# A minibinder against an actinomycete protein with a GST N-terminal domain

A leucine sits on a helix of the target, with a methionine and a proline to one side and a cluster of arginines to the other. This site, part hydrophobic and part positively charged, belongs to a glutathione S-transferase N-terminal domain-containing protein from Actinomycetes, and an 88-residue minibinder is modelled against it. Every structure and binding effect here is computed, not measured.

Target sequence: MSTQADEVVVYTRPGCPYSMLLRLGIRRTGLQHTEVDIWQDPQAAAFVRSVADGNETVPTVTIGGTAMVNPSTQQVMAAVAQHAPHLLPPSDAKPRRLGLRRRDAGQDGSS

Starting binder: PPFPPNGEISVEQLAKFVRAMIQMAEEAGDKDYLEDVAKDVRDLLKQYAEDNGLDVDVDDLDAKNVTIEELKKYARRKIKEIAKLLNQ

Modelled complex:
Amino acid sequence: MSTQADEVVVYTRPGCPYSMLLRLGIRRTGLQHTEVDIWQDPQAAAFVRSVADGNETVPTVTIGGTAMVNPSTQQVMAAVAQHAPHLLPPSDAKPRRLGLRRRDAGQDGSS
Amino acid sequence: PPFPPNGEISVEQLAKFVRAMIQMAEEAGDKDYLEDVAKDVRDLLKQYAEDNGLDVDVDDLDAKNVTIEELKKYARRKIKEIAKLLNQ
Repeated sequence: MSTQADEVVVYTRPGCPYSMLLRLGIRRTGLQHTEVDIWQDPQAAAFVRSVADGNETVPTVTIGGTAMVNPSTQQVMAAVAQHAPHLLPPSDAKPRRLGLRRRDAGQDGSS
Repeated sequence: PPFPPNGEISVEQLAKFVRAMIQMAEEAGDKDYLEDVAKDVRDLLKQYAEDNGLDVDVDDLDAKNVTIEELKKYARRKIKEIAKLLNQ
């Protein structure tokens, strides 16, 4: 697989509204990700078939060797927390009484 | 239910997806995010028209400067045009 184990990869294709919705949801969290167009990458299409019961189902998302077929943004974020927590946006978890760090000292610096 | 990943969706389903995308931009209230959504809406409409053999000009959108209301109007106009062409 060409994706790195510590990278979120979203497999998609042109005109896939579900992939667009997921991408937009992930972008709101600040999580970085890479997109792969399976119509332009036969090996990526074969990979998706290998994890989606032989279908080219998109969106399909990978992180840390884990593959998720048609996940929600919440499911993606949970998988990142489990497999590659260093990719989480710096202050995404601090609604829990961060004490109002007020400073944007990089909590959402990834924009 | 999510309909086919192969992109064979009705114009009614297309409208629902576009509305959901615009709603996400409206909820975010972020100009850069709105620009991203606007580009995605334009790209979705373009791909859908091309997949159906339709010649629809989608480039009359200034994604960088569009407001939510302008994006809603643009989307409604293009979807109506697409629907009309599909009924010929």

The leucine is the target's L24. From binder helix 1, M21 and M24 pack against it, while F17 covers target P17, Y18 and L21. From helix 2, Y33 and V37 also meet L24, and Y33 hydrogen-bonds to its backbone. Binder D36 and D40 pair with target R27 and R23, respectively, and binder L44 and Q47 reach toward the target's P14–G15 loop.

Each step makes substitutions in the best binder so far, which we call the template.

## Step 1: D40R

Once D40R is introduced, the predicted interaction weakens sharply. The aspartate, on binder helix 2, forms a salt bridge with target R23, whereas the variant has no reliable docked position. Arginine removes that pairing and brings a positive charge up to a positive surface, so repulsion is the likely cause. The starting design remains the template.

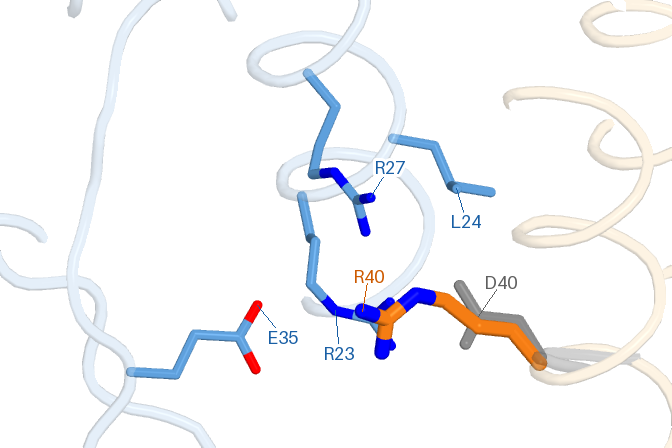
D40R laid onto the earlier pose near target R23, L24 and R27, with the old side chain gray, the new one orange and target residues blue. The close-ups each come from a single predicted structure, whose polar contacts are dashed; the discussion ignores those that don't recur across predictions.

## Step 2: P1G/I9Y

Set against the template, P1G/I9Y comes out better in the prediction. Both positions lie in the binder's N-terminal loop. P1 only grazes target Y18, and glycine makes no lasting contact. I9 hardly reaches target P17, but tyrosine packs against it, as aromatic rings often do with proline. Binder P4 also settles onto target Y18. The new packing may help, though the substitutions cannot be judged separately. This variant becomes the template.

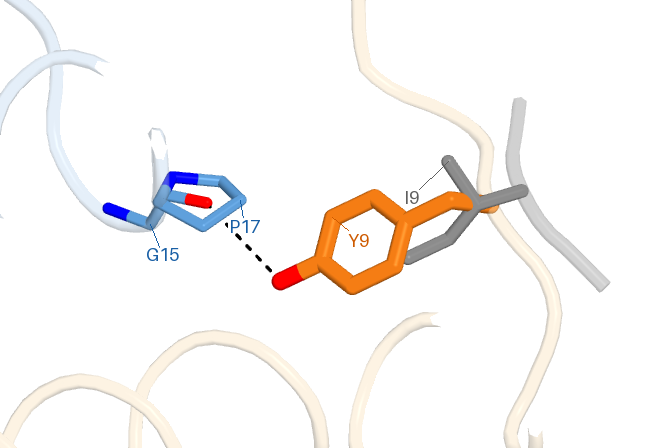
I9Y beside target G15 and P17.

## Step 3: F3M/L44K

The F3M/L44K variant is predicted to engage the target far less strongly than the template does. F3, in the N-terminal loop, just brushes target T57, while L44, on helix 2, rests on target P17 and M20. With both replaced, the binder finds no convincing placement. A charged lysine on that nonpolar patch is the more plausible culprit, but it is not tested alone. Neither substitution is kept.

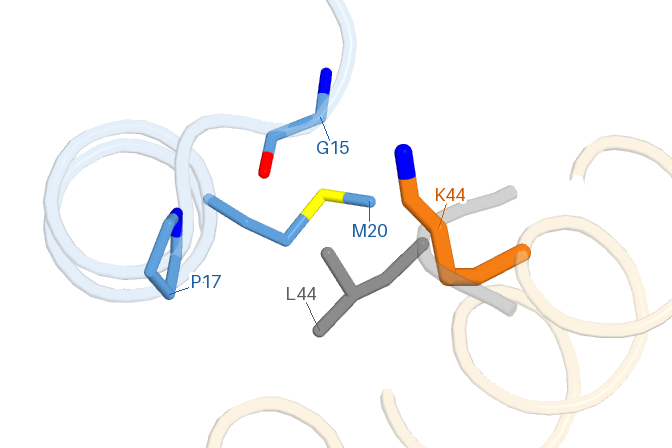
L44K with target G15, P17 and M20.

## Step 4: A20S/L44A

With A20S/L44A in place, modelled binding falls steeply. Position 20, on binder helix 1, skims target L21 as either alanine or serine. Alanine at 44 still touches target M20 but loses P17. The binder shifts: its P4 and F17 leave target Y18, F3 moves onto that ring, and F17 picks up target M20. Shortening L44 may remove a support that holds the binder in register, although serine could contribute too. The template stands.

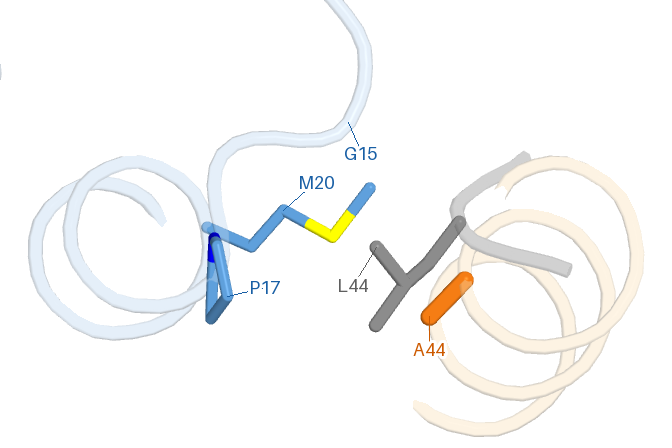
L44A with target G15, P17 and M20.

## Step 5: A20S/D36L

For A20S/D36L, the predicted result is far worse than the template's. Binder A20 has only a glancing contact with target L21, but D36, on helix 2, forms a salt bridge with target R27. The variant cannot be placed with confidence. Leucine offers the arginine neither charge nor hydrogen bonds, which could explain the loss, though this pair leaves the serine's share open. Both are dropped.

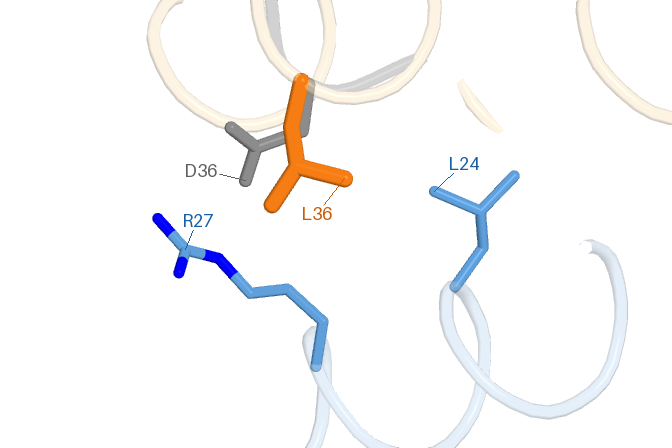
D36L laid onto the earlier pose, near target L24 and R27.

## Step 6: K31P/Q47G

The K31P/Q47G variant is expected to bind about as strongly as the template. Position 31, at the start of binder helix 2, has no persistent target contact before or after, and a helix's first turn often accepts proline. Glycine at 47 gives up the glutamine's packing on target G15, and binder P4 leaves target Y18. Those contacts appear dispensable here. The template is unchanged.

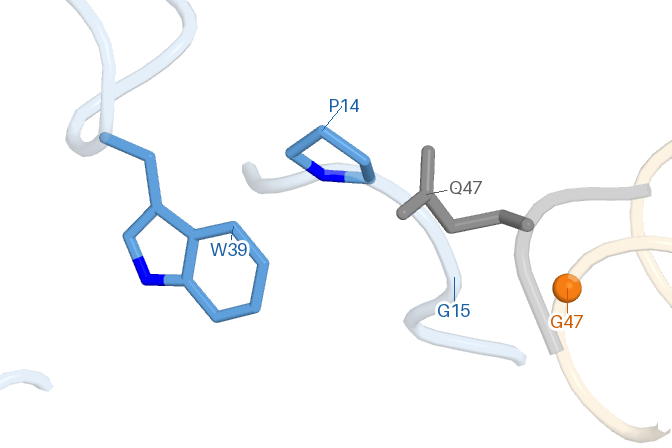
Q47G near target P14, G15 and W39.

## Step 7: E8K

Once E8K is introduced, the computed interaction weakens greatly. E8 sits in the binder's N-terminal loop without a stable target contact, yet the lysine variant has no dependable pose. The contacts do not explain this. Reversing a negative charge might hurt at long range against an arginine-rich site, or disturb the loop itself. E8 stays.

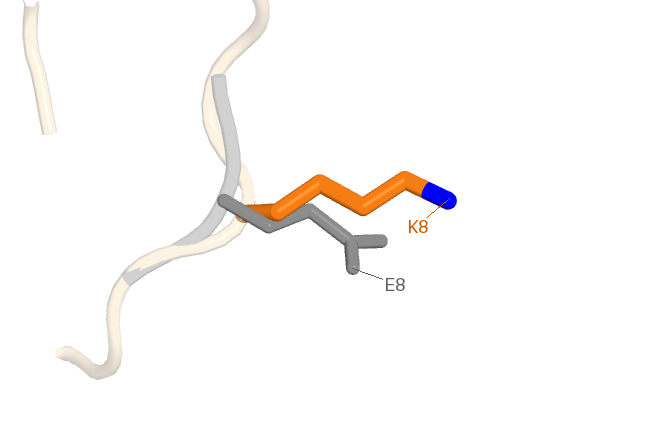
E8K laid onto the earlier pose, with no target residue close enough to be drawn.

## Step 8: D30V/L44F

Compared with the template, D30V/L44F fares much worse in the prediction. D30, in the loop between binder helices 1 and 2, brushes target P95 and L98, and valine loses even that. Phenylalanine at 44 keeps target P17 and M20 and adds G15, but the binder moves. Its F3 lands on target P17 and Y18, while Y9 and P4 lose their hold on them. The ring may be too bulky, or the lost aspartate may matter. Neither substitution is carried forward.

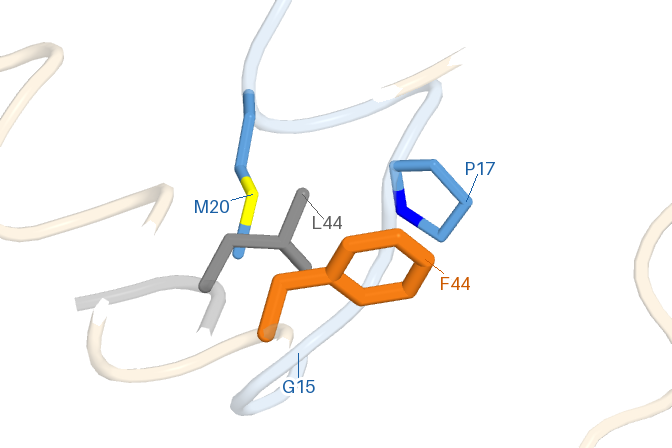
L44F with target G15, P17 and M20.

## Step 9: D36L

The D36L variant is predicted to engage the target far more weakly than the template does. The salt bridge to target R27 is no longer possible, and no trustworthy pose emerges. This isolates one half of step 5: the leucine is enough for a large loss without A20S. Although target L24 is close by, a hydrophobic side chain apparently cannot stand in for the carboxylate. D36 stays.

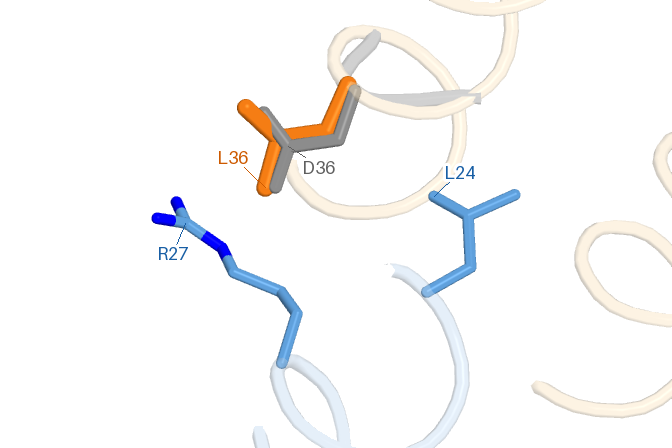
D36L on its own, laid onto the earlier pose near target L24 and R27.

## Step 10: F3L/Q47F

Introducing F3L/Q47F strengthens the predicted interaction. Where binder F3 only brushes target T57, leucine packs on target P17 and Y18, and binder P4 comes off Y18. On helix 2, phenylalanine at 47 extends the glutamine's contact with target G15 to P14. A flat ring suits a proline and a glycine, which leave the loop's surface accessible. Either nonpolar contact could account for the gain, and both substitutions enter the template.

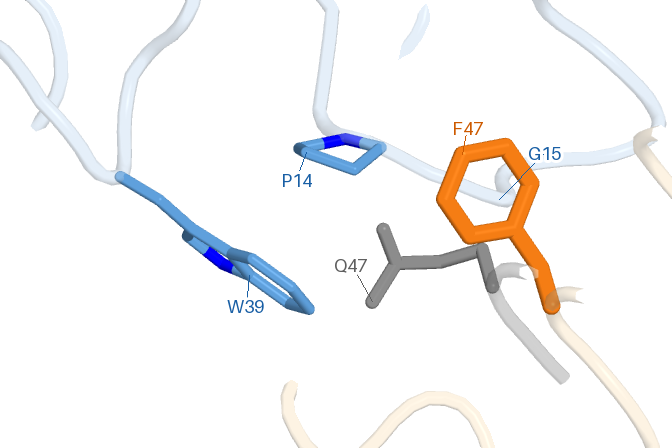
Q47F near target P14, G15 and W39.

## Step 11: D36E

Against the template, D36E is computed to be roughly equivalent. The longer side chain keeps the salt bridge with target R27, reaches R23 as well, and packs on target L24 and R27. The extra contacts bring no clear benefit, suggesting that the charge matters here more than the reach. The template keeps D36.

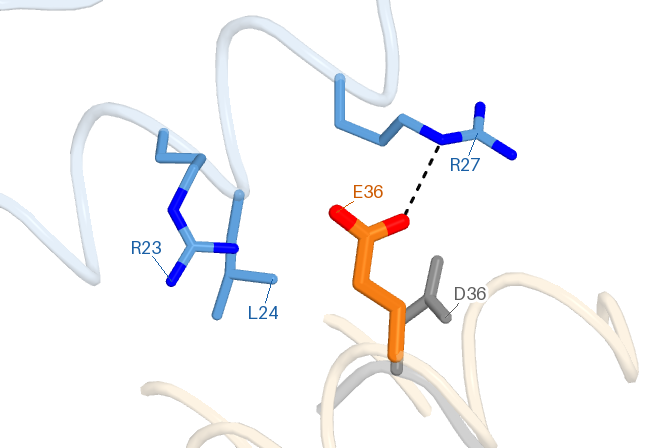
D36E with target R23, L24 and R27.

## Step 12: P2N/D36N

The P2N/D36N variant is expected to bind far less strongly than the template. Asparagine at binder position 2 loses the proline's packing on target T57. At 36, it has nearly the shape of aspartate but no charge, and the salt bridge gives way to faint contact with target L24 and R27. P2N may contribute, but the lost charge fits the pattern at 36, where glutamate is tolerated and leucine is not. The variant is set aside.

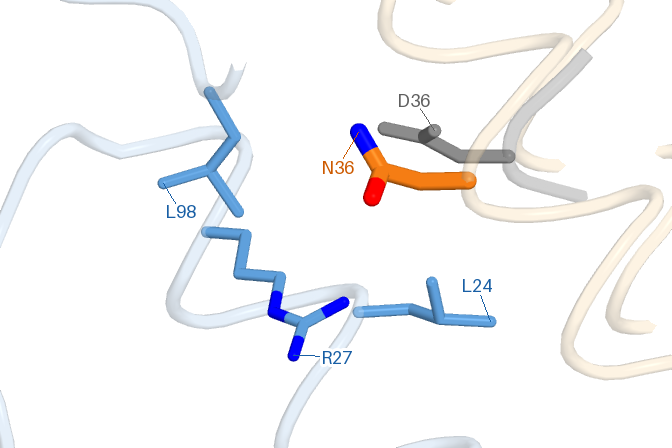
D36N near target L24, R27 and L98.

## Step 13: D40E

Once D40E is introduced, the modelled interaction strengthens. Like the aspartate, glutamate pairs with target R23 and packs on L24, but it also reaches target M20. Meanwhile, binder Y33 loses a contact with target R27. The extra methylene probably lets the side chain fit the nonpolar surface better while keeping the charge that D40R reversed. As the only substitution, it earns the credit and joins the template.

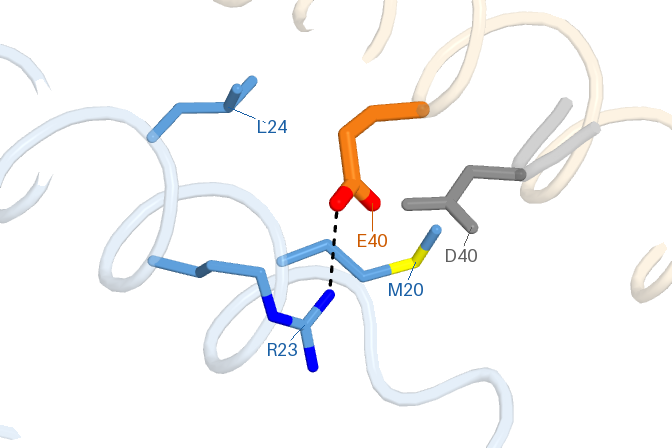
D40E with target M20, R23 and L24.

## Step 14: D30E/Y48F

Beside the template, D30E/Y48F scores about the same in predicted binding. Binder D30 barely reaches target R96, whereas glutamate forms a salt bridge with target R28, and the pose shifts. Position 48, on helix 2, stays clear of the target with either ring. An ion pair at the rim may gain little over contact with water. Neither substitution is retained.

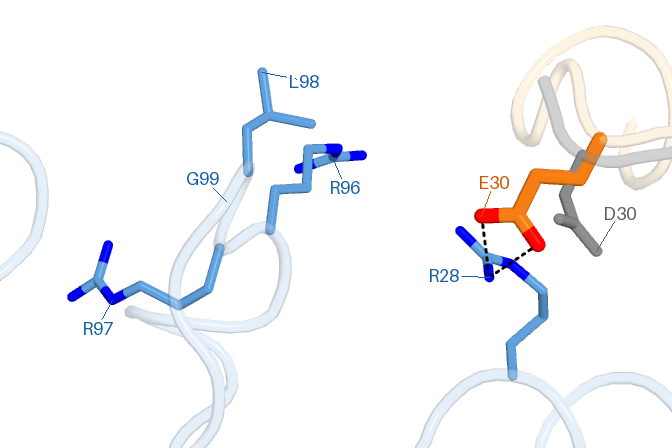
D30E near target R28, R96 and R97.

## Step 15: Y9S/E27P

The Y9S/E27P variant is predicted to hold the target about as well as the template does. Serine gives up the binder tyrosine's packing on target P17, while position 27, on binder helix 1, has no regular contact as either residue. The pose shifts, binder M24 gains a backbone hydrogen bond to target R28, and binder E40 leaves target M20. These changes may offset each other, but neither lost contact looks essential. The template stands.

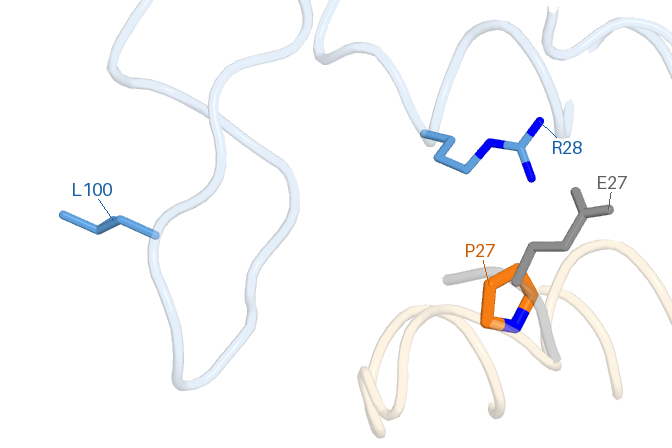
E27P near target R28 and L100.

## Step 16: P2N/L3M

With P2N/L3M, the computed interaction persists largely unaltered. Binder P2 packs on target T57 and L3 on target Y18, and neither replacement keeps a steady contact. The binder's tip therefore seems to contribute little. Although the template has since changed, this points toward D36N as the problem in step 12 and L44K in step 3. P2 and L3 stay.

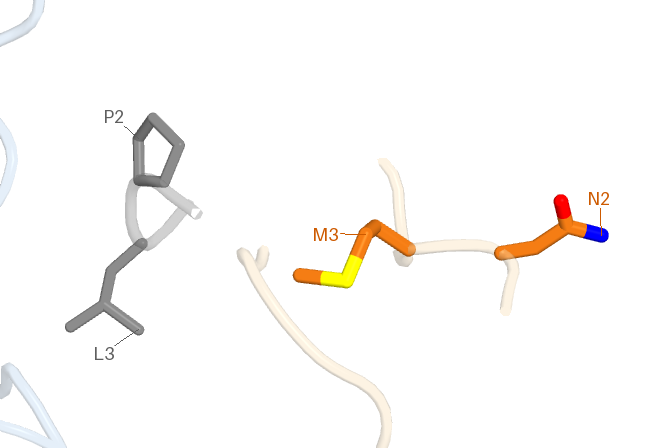
P2N/L3M with the old binder laid onto the new pose, and no target residue close enough to be drawn.

## Step 17: P2F

Relative to the template, P2F is predicted to be about equal. Phenylalanine keeps the proline's contact with target T57 and adds N70. A ring against these polar side chains may offer little, consistent with a forgiving N-terminal tip. It is not adopted.

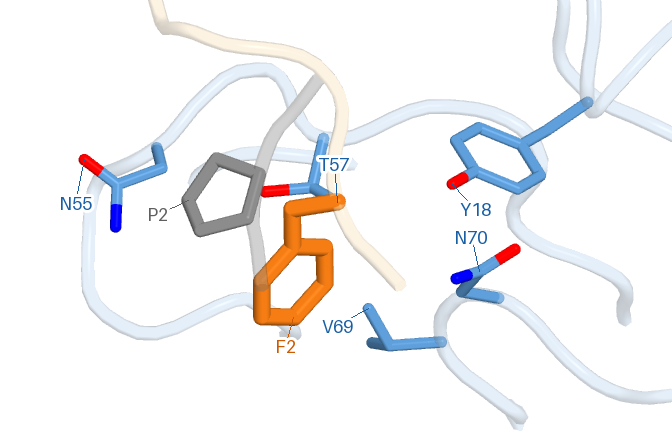
P2F near target Y18, T57 and N70.

## The final design

The best design is the template from step 13, carrying P1G/F3L/I9Y/D40E/Q47F. It is predicted to bind far better than the start, with a confidently modelled interface.

Final binder: GPLPPNGEYSVEQLAKFVRAMIQMAEEAGDKDYLEDVAKEVRDLLKFYAEDNGLDVDVDDLDAKNVTIEELKKYARRKIKEIAKLLNQ

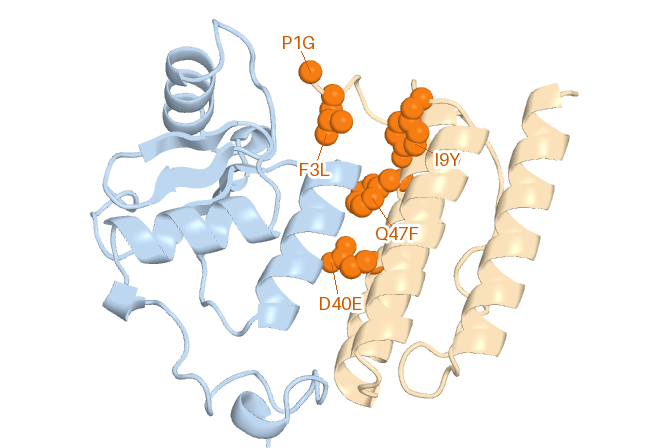
The final complex, with the target pale blue, the binder pale orange and side chains that differ from the start as orange spheres.

## What this target wants

The predictions favor a hydrophobic core edged with acids. Binder F17, M21, M24, Y33 and V37 cover the target surface from P17 to L24, with Y33 also bonding to the L24 backbone. These positions are never varied, so their role is inferred from the structure. The same goes for binder N6 and D32, which meet target R13 and R97 in the final model.

The clearest preference is for carboxylates facing target R23 and R27: glutamate at binder position 40, and aspartate or glutamate at 36. Leucine is the safest choice at 44, over target P17 and M20, since charged, smaller and larger replacements all fare badly, though always alongside another substitution. Phenylalanine at 47 suits the target's P14–G15 loop, but shares its credit with F3L. Binder positions 2, 3 and 9 are more forgiving.

The predictions argue against removing the charge at 36 or putting a positive one at 40 or 8. They also give little reason to add contacts for their own sake, since new ones at positions 2, 30 and 36 leave expected binding about where it was.